# Substitutions in a minibinder against a Chitinophaga heme-binding domain-containing protein

Our target is a heme-binding domain-containing protein from Chitinophaga, or possibly one domain of it.

Target sequence: MKKFKWIASVLLLMFGAMQLYRPAKNQGNPQDMTTDISHVYTMPDSVHTLLQQACYDCHSNHTRYPWYTDIQPAGWWLASHVREGKEELNFQEYGNYQTKRQRNKLKRIKEQIITGAMPLSSYTFMHREAIWTPAQRQAVIAFIDSTLEKL

Starting binder sequence: PKDDKKKAKKAMLKFMKLYYKLNQELAKLAKEEFEEKYEELKDKDEEKLKKLIEEFLAVAAFLSFRIIMSYMMIIQLQQ

The two are predicted to dock like this:
Amino acid sequence: MKKFKWIASVLLLMFGAMQLYRPAKNQGNPQDMTTDISHVYTMPDSVHTLLQQACYDCHSNHTRYPWYTDIQPAGWWLASHVREGKEELNFQEYGNYQTKRQRNKLKRIKEQIITGAMPLSSYTFMHREAIWTPAQRQAVIAFIDSTLEKL
Amino acid sequence: PKDDKKKAKKAMLKFMKLYYKLNQELAKLAKEEFEEKYEELKDKDEEKLKKLIEEFLAVAAFLSFRIIMSYMMIIQLQQ
Repeated sequence: MKKFKWIASVLLLMFGAMQLYRPAKNQGNPQDMTTDISHVYTMPDSVHTLLQQACYDCHSNHTRYPWYTDIQPAGWWLASHVREGKEELNFQEYGNYQTKRQRNKLKRIKEQIITGAMPLSSYTFMHREAIWTPAQRQAVIAFIDSTLEKL
Repeated sequence: PKDDKKKAKKAMLKFMKLYYKLNQELAKLAKEEFEEKYEELKDKDEEKLKKLIEEFLAVAAFLSFRIIMSYMMIIQLQQ
């Protein structure tokens, strides 16, 4: 009982201290599509919506923040994924990449979709709309294949 | 500044591992206390037993959330 109260007190202080460090939110303009991948290629709206639902939270300039991400360490976890995702590929800034890099990114996107490496299972658990049906997966893959062939 | 980022990451990892471990220890102690009080009440007072179970489930859920989130952050920091 004494040990329980001591551990609980330490945890309360640690949890409180954790809430003082709050990472900056990724809150760019989600409507600014001037350099978005959808304006670099002829992309069906259905494919763009699928990418927005599954990828843009970590791979664009705007992230949807569920309420639980205001509580650390959940907020730190999300911020880390957003930072790393944007560094790897930013769909909203895609038009700023050189053509060779764009081709490499398309091949990488297809590979991630086929292997199931992205979206992460932790993300799809929280965002069920990011789970694509086989038809939806094939539509995105067909878009990528068609686009790569024209390059 | 790269050395500073690496030192900060190591410090955060140590902090999160301690937080994770302390939450696990607290969960163990809470479970032991619940089991003791459950045996004390199980054939004596159904209303107190029901209240005990409800309180333990709430504590267990909160501790589980803290353990899972700290584990996920530890994995992220090790990448």

Every structure and binding outcome we discuss is computed, and none is measured.

## N23L

The starting design is our current lead. We begin in its first helix, where N23 rests against target L11, and replace that polar amide with leucine.

If N23L goes into the binder, binding is predicted to weaken sharply. The mutant cannot be placed on the target with confidence. Leucine beside leucine sounds like a natural match, and the original contact does not explain the loss.

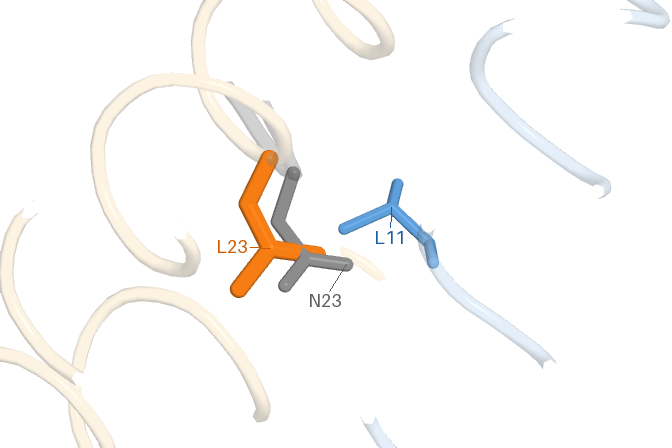
Binder substitution N23L beside target L11, with the old side chain gray, the new one orange and target residues blue. Only one of the repeated predictions is pictured each time, with dashes for its possible hydrogen bonds; a bond that most other predictions lack is treated as absent in the text.

## L29E

Farther along that helix, binder L29 touches target K3 and F4. Glutamate brings a negative charge here.

Versus the current lead, L29E is predicted to be the weaker binder. E29 forms a salt bridge with target K3 and still meets F4. Perhaps the ion pair cannot repay the cost of drawing a charge out of water next to an aromatic ring.

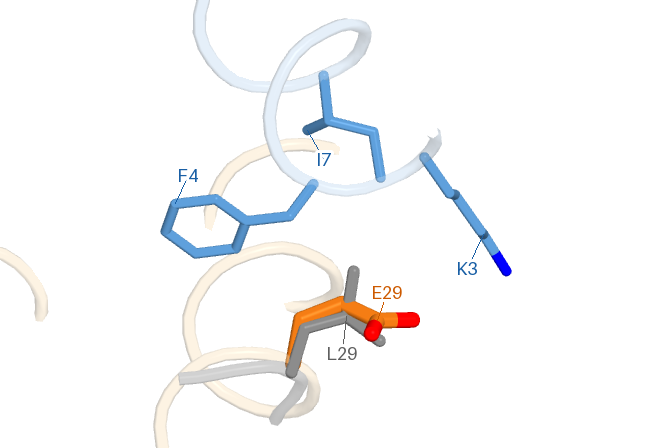
Binder substitution L29E with target K3, F4 and I7.

## N23T

Now we return to binder N23, beside target L11, and try threonine, which is small, polar and branched near the backbone.

N23T comes in as a large predicted regression from the current lead. No reliable binding arrangement emerges, which suggests that polarity alone cannot stand in for asparagine.

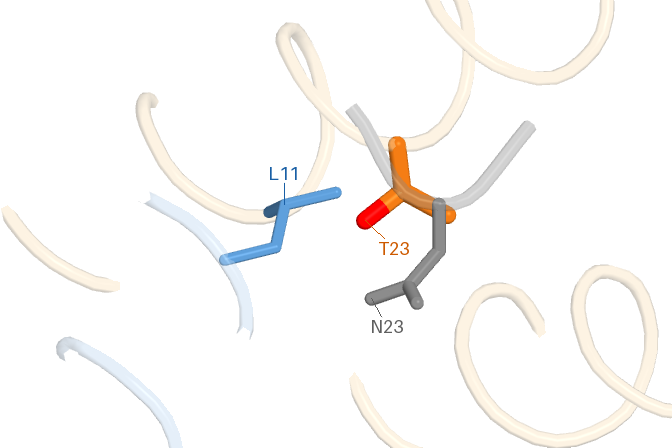
Binder substitution N23T beside target L11.

## F15W

The binder's F15, in the first helix, lies against target M14 and M18. Tryptophan enlarges its ring system.

In short, F15W is a predicted setback. The mutant's position on the target is uncertain. Methionines generally pair well with aromatic rings, so the trouble may be size or shape.

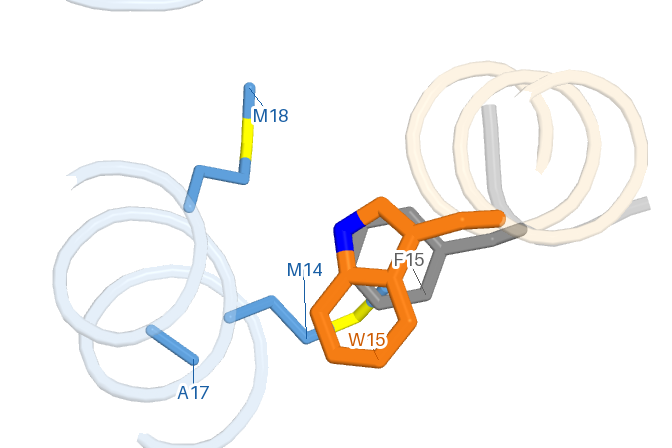
Binder substitution F15W with target M14, A17 and M18.

## L29W

Next we put tryptophan in place of binder L29, the leucine touching target K3 and F4.

With L29W, the modelled interaction is undermined. W29 contacts only target F4. Binder E25 loses its salt bridge to target K3, and both E25 and L26 lose touch with target I7. The bulky ring plausibly disturbs the fit of its neighbors.

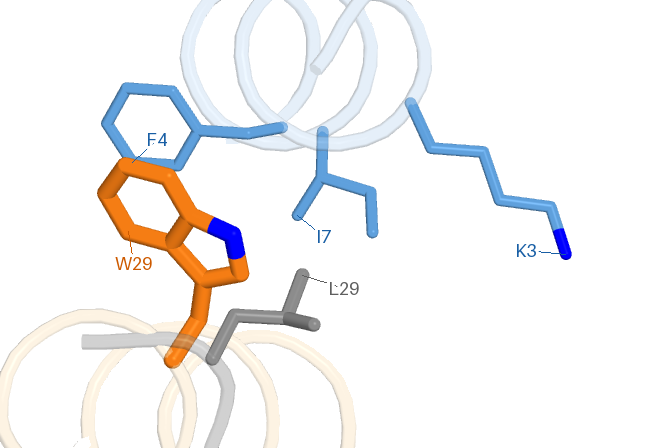
Binder substitution L29W with target K3, F4 and I7.

## N23I

What about isoleucine for binder N23? It offers target L11 a neighbor that is branched like threonine but wholly hydrophobic.

If we introduce N23I, predicted binding falls steeply. The complex is too uncertain for us to read new contacts. Since leucine, threonine and isoleucine all fare badly, the amide or its shape may matter.

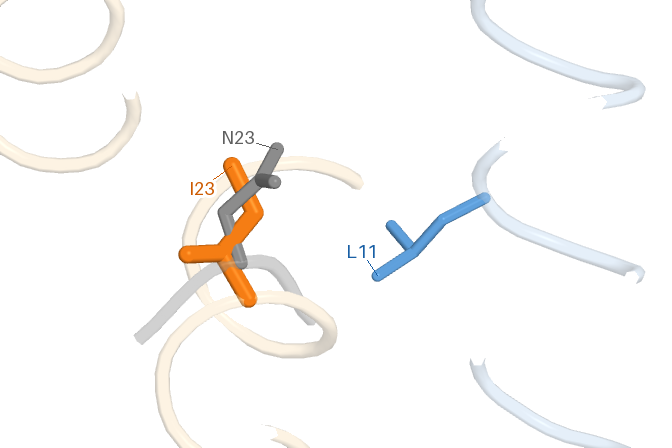
Binder substitution N23I beside target L11.

## L26M

Binder L26, in the first helix, sits among target F4, I7, A8 and L11. Methionine is also hydrophobic, but longer and unbranched.

Against the current lead, the L26M mutant is expected to be the stronger binder, and we carry it forward. M26 touches the same target residues, so the gain may come from a flexible chain settling more comfortably among them.

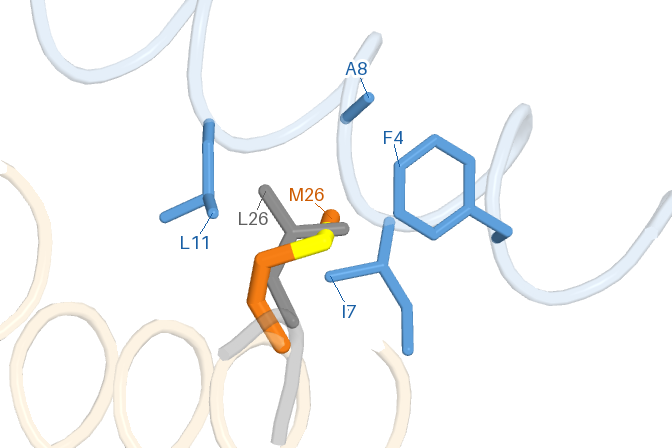
Binder substitution L26M with target F4, I7, A8 and L11.

## N23L, revisited

With M26 in place, we again exchange binder N23, the neighbor of target L11, for leucine.

This mutant registers as a large computed regression from the current lead. Once more it has no dependable placement, so the preference for asparagine appears to hold with either residue at binder position 26.

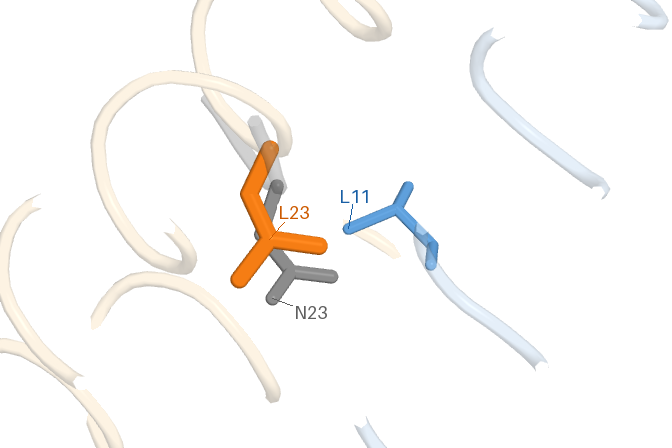
Binder substitution N23L next to target L11.

## M16V

In the current lead, M16 reaches from the first helix to target M18, P73 and W76. Valine shortens that reach.

The verdict on M16V is a neutral change in predicted binding, and we keep methionine. V16 only grazes target W76, while binder F65 picks up target Y68. Either the new contact compensates, or the lost ones contribute little.

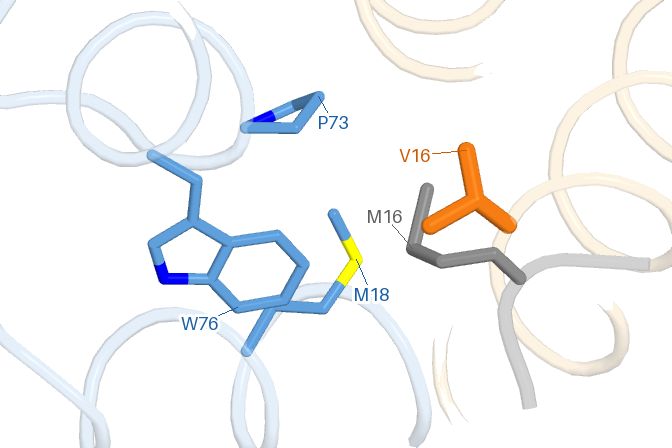
Binder substitution M16V with target M18, P73 and W76.

## M26R

We go back to binder M26, among target F4, I7, A8 and L11. Arginine is likewise long and flexible, but ends in a positive charge.

Because of M26R, the predicted interaction is severely undermined. We get no trustworthy bound structure. The likely reason is that this hydrophobic patch offers the charge no partner.

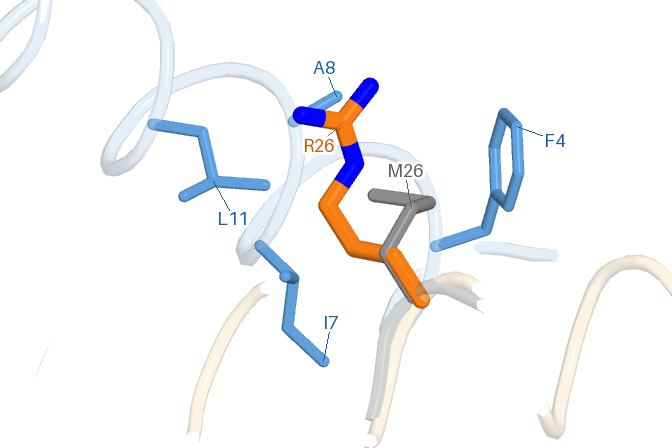
Binder substitution M26R, laid onto the earlier design's pose, with target F4, I7, A8 and L11.

## Q79S

The binder ends in a loop, where Q79 just brushes target E84. Serine is a shorter polar residue.

If we make Q79S, binding is expected to stay about the same, so glutamine remains. S79 has no lasting contact with the target, and binder F65 again gains target Y68. The tip of the chain seems to matter little.

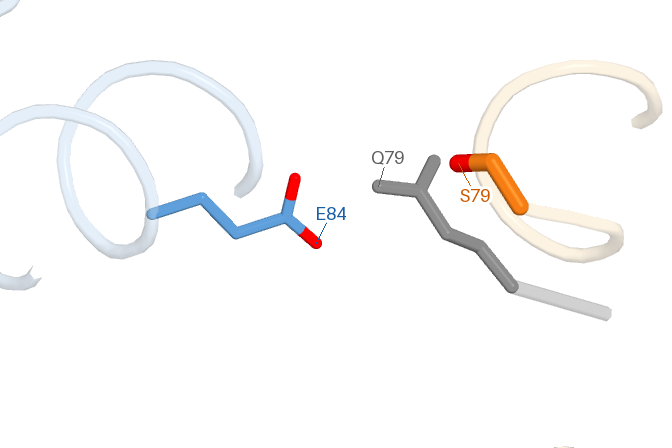
Binder substitution Q79S with target E84.

## L22A

Binder L22, in the first helix, lies against target I7, V10 and L11. Alanine trims it to a methyl group.

Compared with the current lead, L22A is predicted to be a far weaker binder. It finds no convincing position on the target. We can infer that leucine's bulk fills a space between the helices that alanine leaves empty.

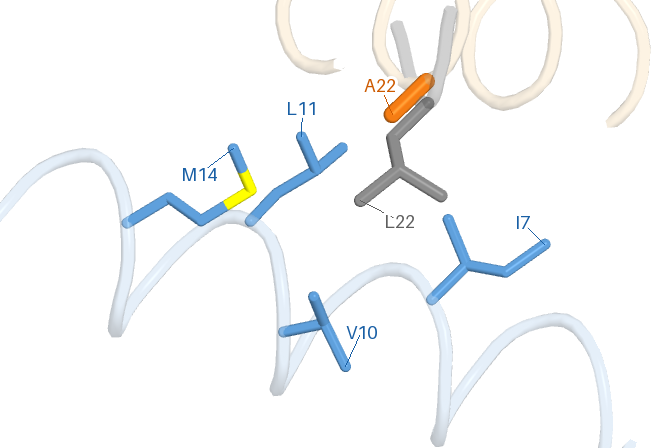
Binder substitution L22A with target I7, V10, L11 and M14.

## M69Y

Let's cross to the binder's second helix, where M69 meets target P73 and A74. Tyrosine puts a rigid ring there.

M69Y goes down as a major predicted regression from the current lead. How it would bind is unclear. These small target residues probably bring the backbone close, leaving room for a pliable chain but little for a ring.

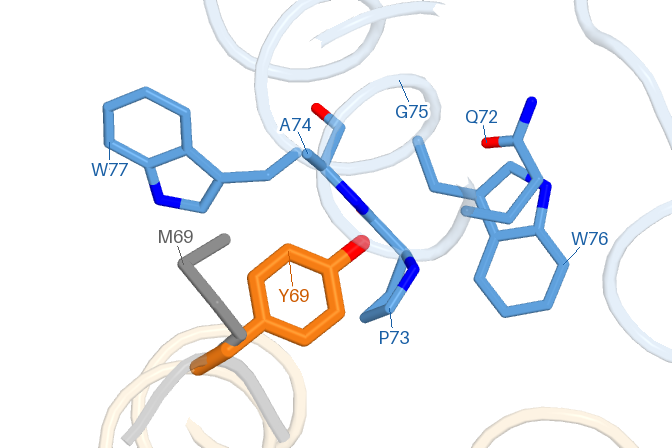
Binder substitution M69Y, laid onto the earlier design's pose, with target Q72 through W77.

## R66Q

Also in the second helix, binder R66 makes only glancing contact with target L11. Glutamine is shorter and uncharged.

In sum, R66Q is a large predicted improvement, and it joins L26M in the current lead. Q66 rests on target F15 and hydrogen bonds to the backbone of target Q72, in a loop. Binder F62 also gains target F15, and binder F65 gains target Y68 and I71. Meanwhile, binder M16 lets go of target M18, and binder M73 of target P73.

Glutamine probably removes a poorly accommodated charge while anchoring the loop, letting the nearby binder rings settle in.

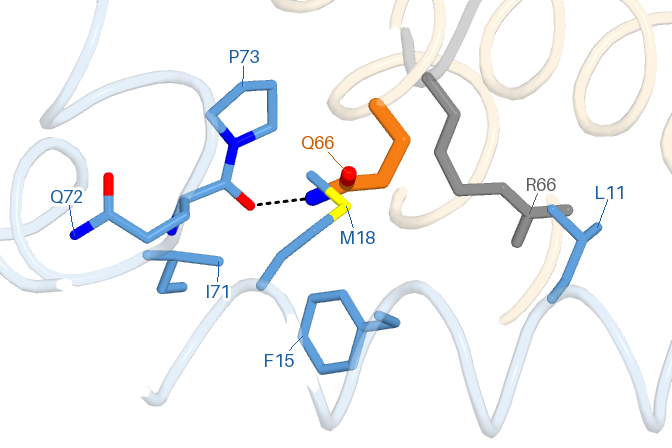
Binder substitution R66Q with target L11, F15, M18, I71, Q72 and P73.

## Q66F

Binder Q66 now touches target F15 and bonds to the Q72 backbone. Phenylalanine trades its amide for an aromatic ring.

Owing to Q66F, the computed interaction is badly undermined. F66 contacts target F15 and P73, but the hydrogen bond is gone. Binder F62 loses target F15, and binder F65 loses target I71 and A74. Hydrophobic bulk apparently cannot replace the bond, and may crowd the neighbors.

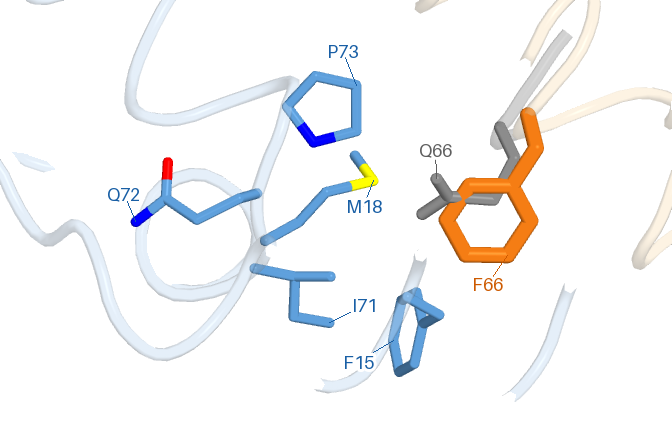
Binder substitution Q66F with target F15, M18, I71, Q72 and P73.

## Q66T

Threonine in place of binder Q66 offers a hydroxyl on a shorter chain to the same partners, target F15 and the Q72 backbone.

If Q66T is introduced, binding is predicted to weaken greatly. T66 keeps no consistent hold on the target. Binder L22 also loses target I7, and binder F65 loses target A74. A neutral polar group seems to need glutamine's reach here.

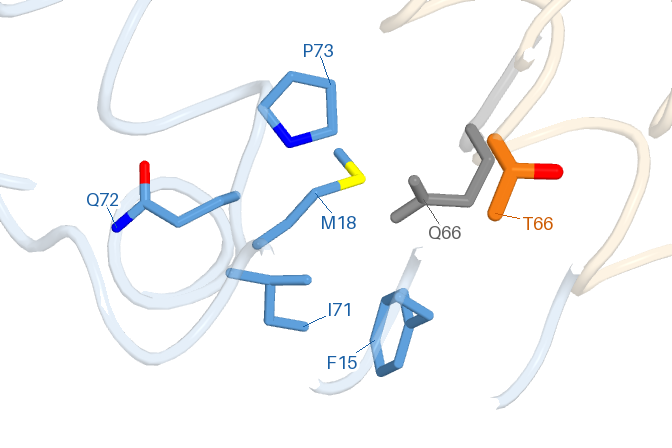
Binder substitution Q66T with target F15, M18, I71, Q72 and P73.

## L26M/R66Q

Our best design overall is L26M/R66Q, which is predicted to bind far better than the start and has a confidently modelled interface.

Final binder sequence: PKDDKKKAKKAMLKFMKLYYKLNQEMAKLAKEEFEEKYEELKDKDEEKLKKLIEEFLAVAAFLSFQIIMSYMMIIQLQQ

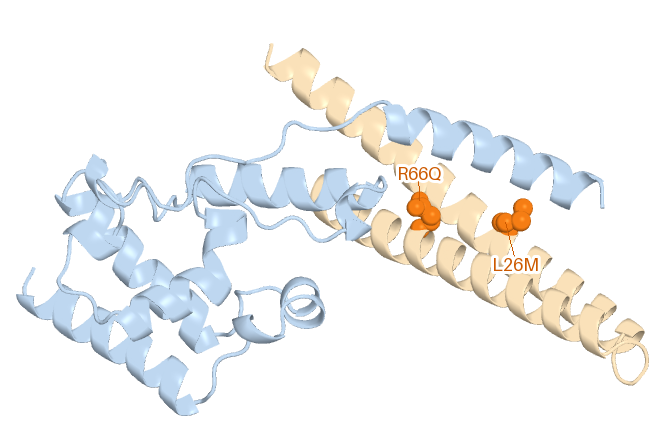
The whole final complex, with the target pale blue, the binder pale orange and the L26M/R66Q side chains as orange spheres.

So what does this target want? Along the binder's first helix, the predictions favor a fitted, mostly hydrophobic face against the target helix that carries F4 through M18. That means phenylalanine over tryptophan at binder position 15, leucine at 22 and 29, and flexible methionine at 26. They also strongly favor keeping N23, although its contacts do not tell us why. Binder L18, Y19 and the E25 salt bridge to target K3 complete this face, but are untested.

On the second helix, the predictions favor methionine over tyrosine at 69 and, especially, glutamine at 66, a neutral side chain that reaches the target Q72 backbone. Binder F62, F65, M72 and M73 add hydrophobic contacts, and Q76 hydrogen bonds to target S80, H81 and E84, though no mutant probes these positions directly. Binder positions 16 and 79 each tolerate the smaller residue tried.

The predictions disfavor the charged residues seen at binder positions 26, 29 and 66, added ring bulk at 15, 29, 66 and 69, and side chains too short to reach the target from 22 and 66.